Biochemist: The target is a DNA-binding protein from Fusobacterium, or possibly one domain of it: MDNKNKRSGRKTGKITVGMNHEEYIFYKLSRLSKVDKKLARAMVRDLGVWTSPKKAAAYLTKYVSTIYEKINSKEIFAKKVGNKYLILTESLVLLLEGIDN

The starting binder is a nanobody: QVQLVESGGGLVQAGGSLRLSCAASGNISSIGIVGWYRQTPGSQRELVATIFTRGGNYAGNTNYVDSVKGRFTISGDNAKNTVYLQMSSLKPEDTAVYYCNLANYYLFRIDADDYWGQGTQVTVSS

Structure prediction before any mutation:
């Protein structure tokens, strides 16, 4: 379950099906392992509480287009301010959750 | 630091009702999620219902697992800093120890502490 894309995992019976985006993200953050919480804190220390897609991509060694894809798929939390996105930095740790090794 | 105390469990006949209470004390952060979980012997705790809270304001969105939709209602009393689970049309399969959980977050910080109560037994007789 945790290794699936959450949109493909929105099956009948899952409590997360009724959550809005903000609730979903904070629910997922509430269930992080101790190790992942430490990683999230390190990301916030390095990038600040809010970051840009460009900075997030550089930090994670990913293409910026990948970060925009994750924003659009609602796998991370971002607010649009004008023409720019501000990403909640701690939600970036959710991109690493599917790597269970 | 937050403490959670559950109450309201007991023995009830199938079709009956119970109201569980989860009283919270201590500092409630700007953002939190209160969840009711249940557990039967030999199984993991299962999430049943959630209510989103902001600074102890329990007026946020509510969510339920399909098996309890229409029968259970989660709600909060802001003045008493208490979350309730109203259980109606109870079935023997609802028999479990019920736990409340608070995931307590400060906006702009990940200082979340995961708090659990000690549990309250609900037994539904046929």

What does the site look like?

Structural biologist: It is largely helical, mixing nonpolar residues such as F26, L29 and A40 with charged ones such as E22, K37, R41 and E90, beside a loop from G9 to T12. Numbering runs sequentially along each chain, with no antibody scheme. All structures and binding effects here are computed, not measured.

Biochemist: The starting binder cannot be placed reliably, so its contacts are unknown. Does it gain or lose affinity with F52H in CDR2 and Y105W in CDR3?

Structural biologist: It is predicted to lose affinity. The placement stays uncertain, so no contact explains why. We keep the start as our baseline.

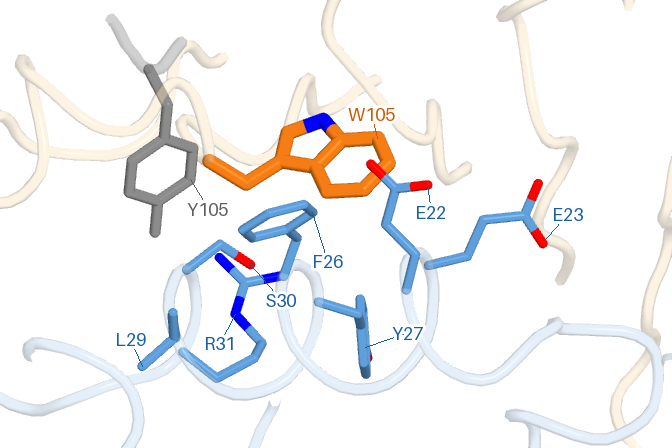
Y105W near target F26, L29 and S30, with the old side chain gray, the new one orange and target residues blue. Here and below, any dashes link polar atoms that lie close in one sampled model; the text counts only contacts that most of the models share.

Biochemist: How do F52Y and A103G, in those same loops, affect recognition?

Structural biologist: Predicted recognition suffers. These add a hydroxyl and remove a methyl, but without a trustworthy pose I cannot blame either.

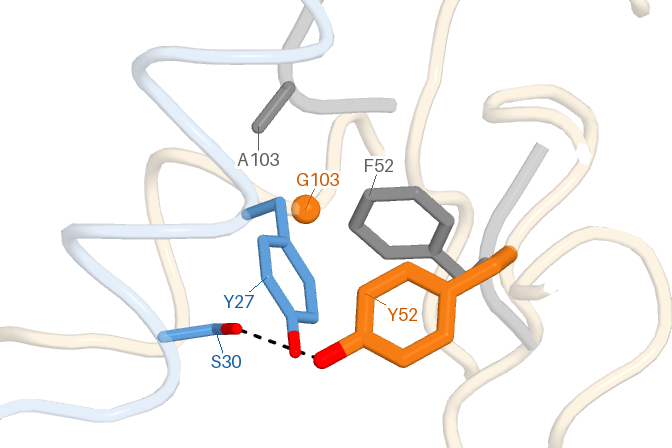
F52Y and A103G near target Y27 and S30, with the old binder laid onto the new pose.

Biochemist: Do L107I and F108G, neighbours in CDR3, strengthen binding?

Structural biologist: Yes, greatly, in the prediction, and this becomes the baseline. A credible pose emerges, with binder I107 against target F26 and the G108 backbone hydrogen-bonded to target E90. Losing the bulky ring may let the loop approach E90, although the substitutions are not separated.

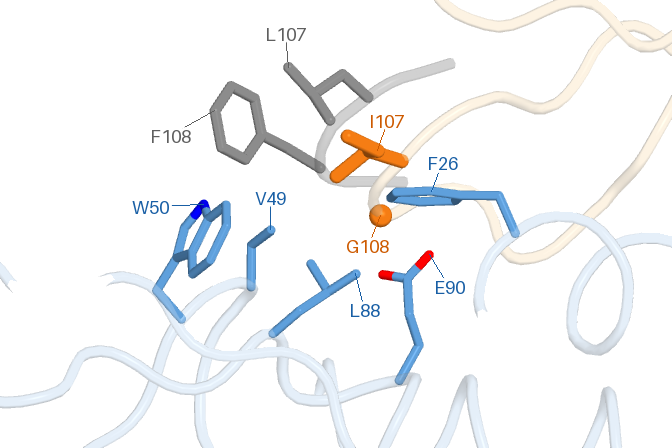
L107I and F108G near target F26, W50 and E90.

Biochemist: Next come G32S, at a CDR1 position with no lasting contact, and G108N, at the glycine bonded to E90. What happens to affinity?

Structural biologist: Computed affinity falls sharply, and the pose is no longer dependable. Glycine allows backbone shapes and close approaches that other residues resist, which could matter at either position.

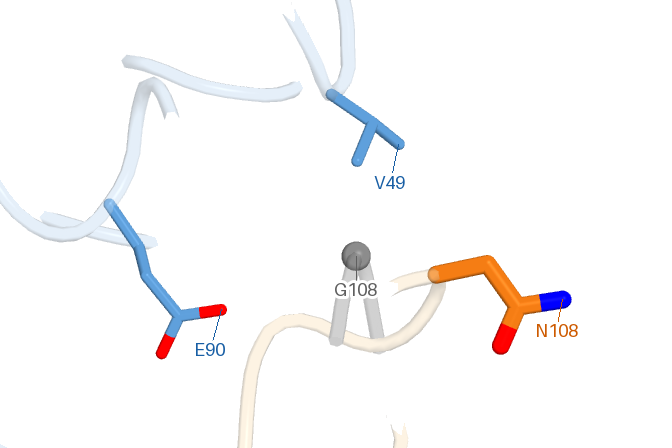
G108N near target V49 and E90.

Biochemist: Binder Y105 lies against target F26, L29, S30 and E90, and hydrogen-bonds to E90. How is recognition with Y105V plus G108H?

Structural biologist: Much poorer, as modelled. V105 retains only F26. H108 reaches target V44 and V49 and bonds to E90, but the pose shifts and binder I107 leaves F26. The new contacts apparently cannot replace a tyrosine that serves both nonpolar and polar partners.

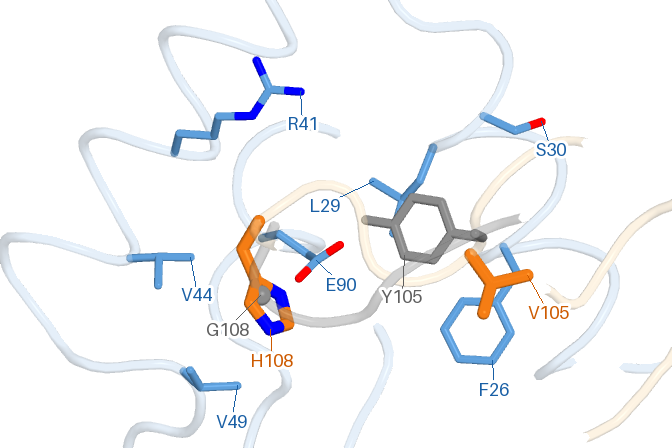
Y105V and G108H near target F26, L29, V44 and E90.

Biochemist: In CDR3, I110 rests on target K37, A40, R41 and E90, its backbone bonded to R41, while A112 touches S30. Do I110F and A112M tighten binding?

Structural biologist: No, predicted binding is far weaker. F110 reaches target V44 and M112 meets L29, L32 and K37, yet the backbone bonds from binder 110 to R41 and from G108 to E90 disappear. The extra bulk probably displaces the loop.

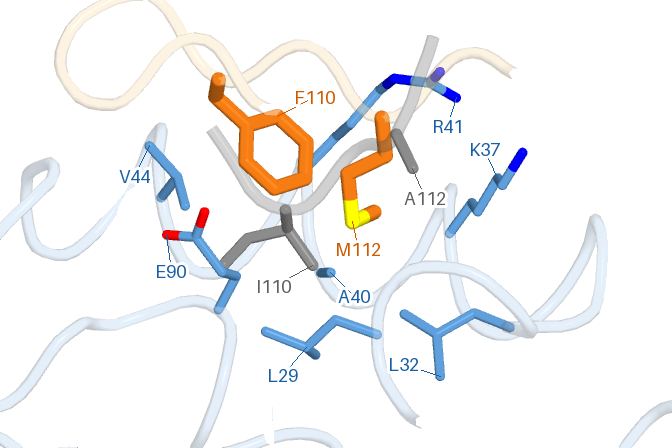
I110F and A112M near target L32, K37, R41 and V44, with the old binder laid onto the new pose.

Biochemist: What about affinity with I110V and A103V, where the alanine has no persistent contact?

Structural biologist: It is predicted to rise, so both enter the baseline. V110 gives up K37 but keeps A40, E90 and the R41 bond, while V103 only grazes the target. In the framework, binder Y37 gains target R10, and R45 forms a backbone bond with K11, though contacts with I15 and R31 are lost elsewhere. A small reseating may explain the gain.

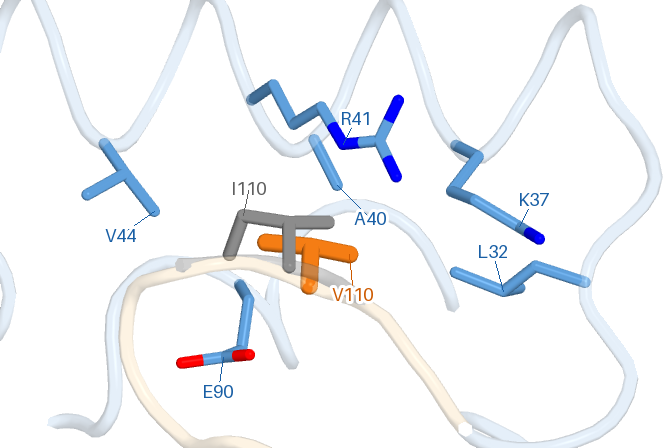
I110V near target K37, A40, R41 and E90.

Biochemist: Binder R109 bonds to target R41 through its backbone, and A112 sits against S30. How do R109L and A112S affect recognition?

Structural biologist: Modelled recognition improves, and we carry both forward. L109 keeps the backbone bond, and S112 just brushes S30. No new contact accounts for this, though removing a positive charge near target R41 might ease repulsion.

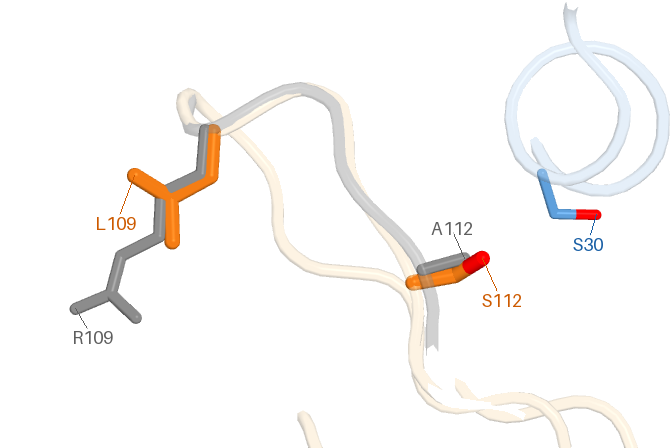
R109L and A112S, with target S30.

Biochemist: T53 in CDR2 holds no regular contact, whereas V110 meets A40, R41 and E90. Do T53V and V110G strengthen binding?

Structural biologist: No, it is expected to weaken greatly. V53 stays uninvolved. G110 makes a backbone bond to E90 but loses the valine's packing and R41 bond, and the framework loses its Y37 contact with R10 and backbone bonds to K11.

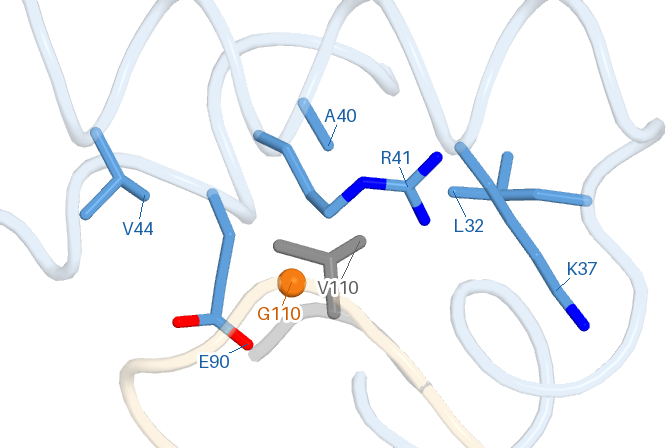
V110G near target A40, R41 and E90.

Biochemist: And affinity when V110G is paired with G32A, at that noncontacting CDR1 glycine?

Structural biologist: The predicted loss is large. A32 finds no partner, G110 only skims the surface, and the same framework contacts go. Perhaps the valine helps set the angle of the whole nanobody.

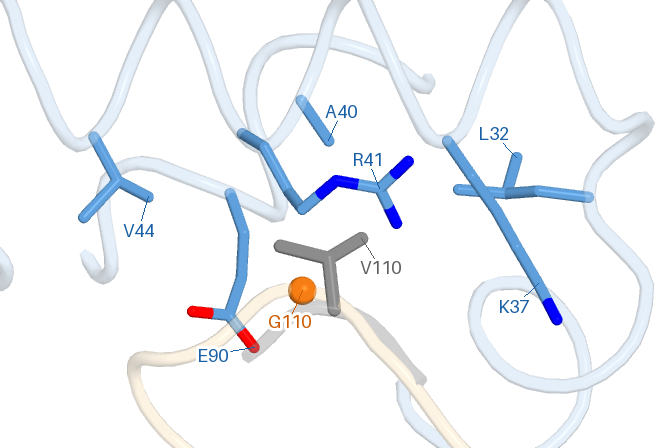
V110G beside target K37, R41 and E90.

Biochemist: How is recognition when V110G comes with Y58F, at a CDR2 tyrosine without a stable contact?

Structural biologist: Far worse in the model. F58 makes no lasting contact either, and G110 hardly engages. Here neighbouring L109 loses its backbone bond to target R41, suggesting that the valine also steadies its own loop.

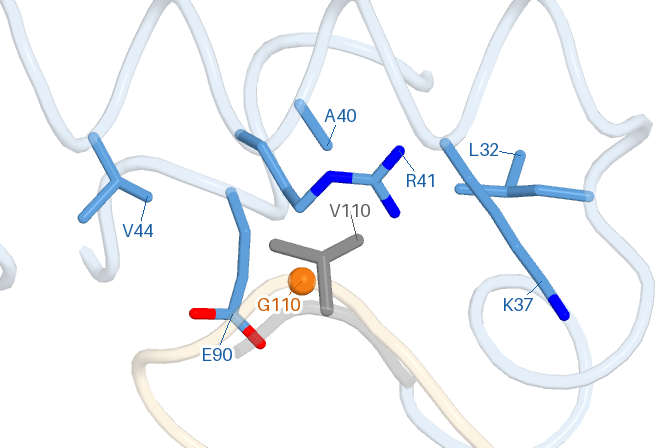
V110G with target K37, A40, R41 and E90.

Biochemist: This step combines Y58F with I31L, where the CDR1 isoleucine leans on target F26. Is binding stronger?

Structural biologist: No, it is predicted to be weaker. L31 still meets F26 and F58 remains uninvolved, but binder N63 loses its bond to the M19 backbone and W116 leaves R10. The local contacts don't explain those distant losses.

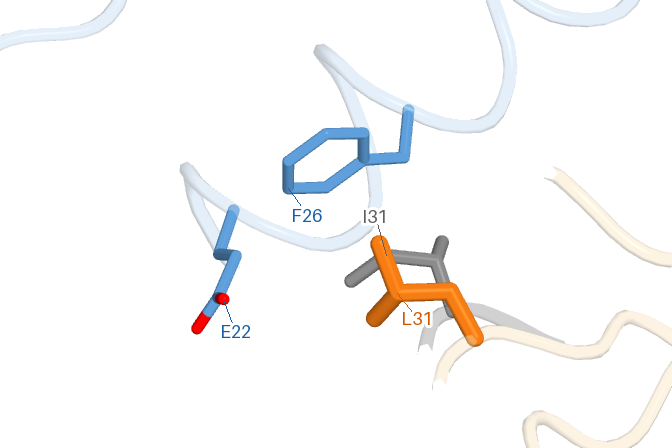
I31L near target E22 and F26.

Biochemist: D113 in CDR3 has no consistent partner. Do D113E and V110G together raise or lower affinity?

Structural biologist: They lower computed affinity substantially. E113 finds no partner, G110 makes only glancing contact, and the framework bonds to K11 go. Glycine at 110 fares badly with each different companion, so the missing valine is the likely common cause.

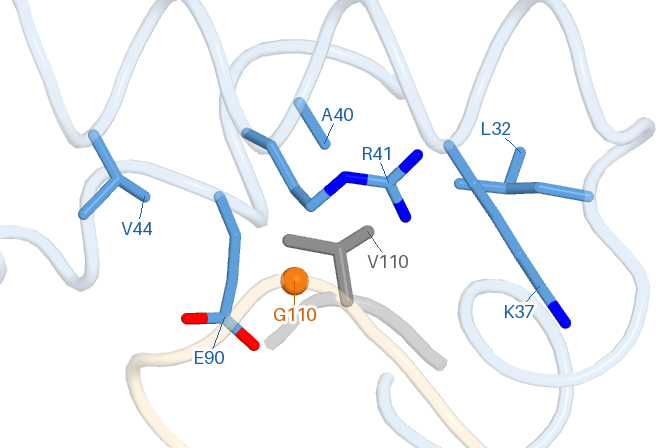
V110G alongside target K37, R41 and E90.

Biochemist: I33 in CDR1 contacts target Y27, and R54 in CDR2 forms a salt bridge with E22. What do I33L and R54Y do to recognition?

Structural biologist: It suffers badly in the prediction. Neither replacement holds a contact, the pose shifts, and the framework bonds to K11 break. Tyrosine cannot supply arginine's charge, and leucine's different branching may fit Y27 poorly.

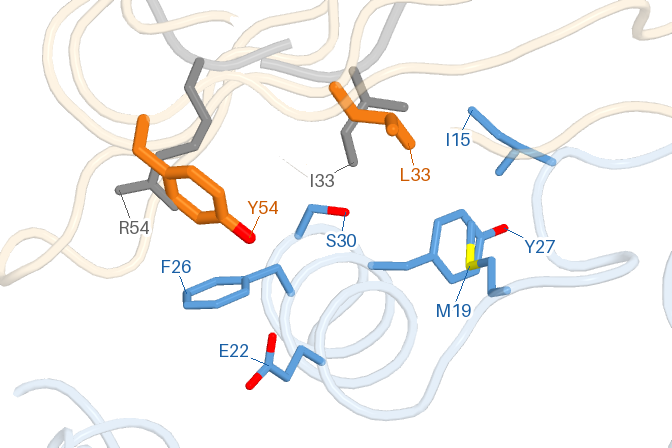
I33L and R54Y near target E22, F26 and Y27.

Biochemist: Do R54S, at that salt bridge, and V103L, where the valine grazes target S30, strengthen binding?

Structural biologist: No, modelled binding is much weaker, with no reliable placement. Both replacements of R54 remove its charge and accompany large losses, which suggests the bridge matters, though leucine could also crowd position 103.

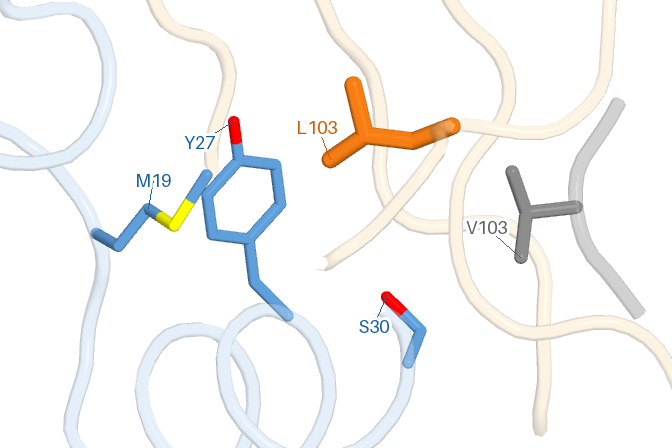
V103L near target Y27 and S30, with the variant laid onto the earlier design's pose.

Biochemist: Binder I107 touches target F26, and the L109 backbone bonds to R41. What is the effect of I107R and L109W on affinity?

Structural biologist: A steep predicted drop, and the pose becomes uncertain. Arginine puts a charge where a nonpolar contact was, and tryptophan may be too bulky for the loop, but either explanation is an inference.

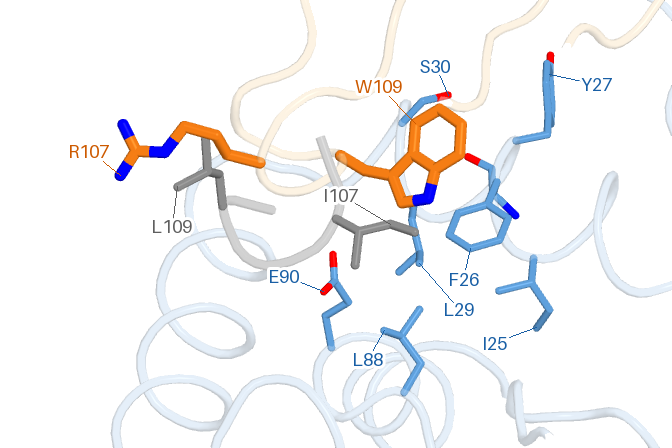
I107R and L109W near target F26, L29 and E90, with the variant laid onto the earlier design's pose.

Biochemist: Which design comes out best overall?

Structural biologist: The baseline carrying A103V, L107I, F108G, R109L, I110V and A112S, all in CDR3: QVQLVESGGGLVQAGGSLRLSCAASGNISSIGIVGWYRQTPGSQRELVATIFTRGGNYAGNTNYVDSVKGRFTISGDNAKNTVYLQMSSLKPEDTAVYYCNLVNYYIGLVDSDDYWGQGTQVTVSS

It is predicted to bind far better than the start, with moderate confidence in the interface.

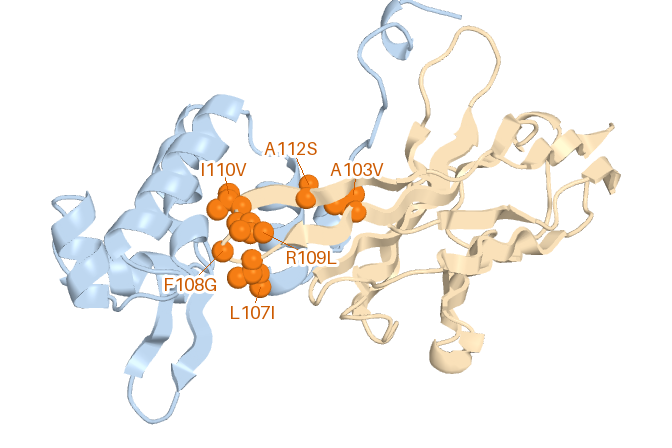
The final complex, with the target pale blue, the binder pale orange and side chains that differ from the start as orange spheres.

Biochemist: So what does this target want from a binder?

Structural biologist: The predictions favor a compact CDR3 whose backbone can reach target E90 and R41. That means glycine at binder 108, leucine at 109 and a small branched side chain at 110, with valine in the best design. They favor nonpolar contacts around target F26 and Y27 from binder I31, I33 and I107, with Y105 spanning F26 and E90.

Complementary charges surround these: binder R54 pairs with target E22, D111 with K37 and R41, and D114 with R10. The framework contributes too, with binder R45 and L47 bonding backbone to backbone with target K11.

The predictions argue against stripping 110 to glycine, adding bulk at 108 to 110 or 112, shrinking Y105, putting a charge at 107 or removing the one at 54. Since the substitutions come in pairs, each single preference remains an inference, with the best support for keeping a side chain at 110.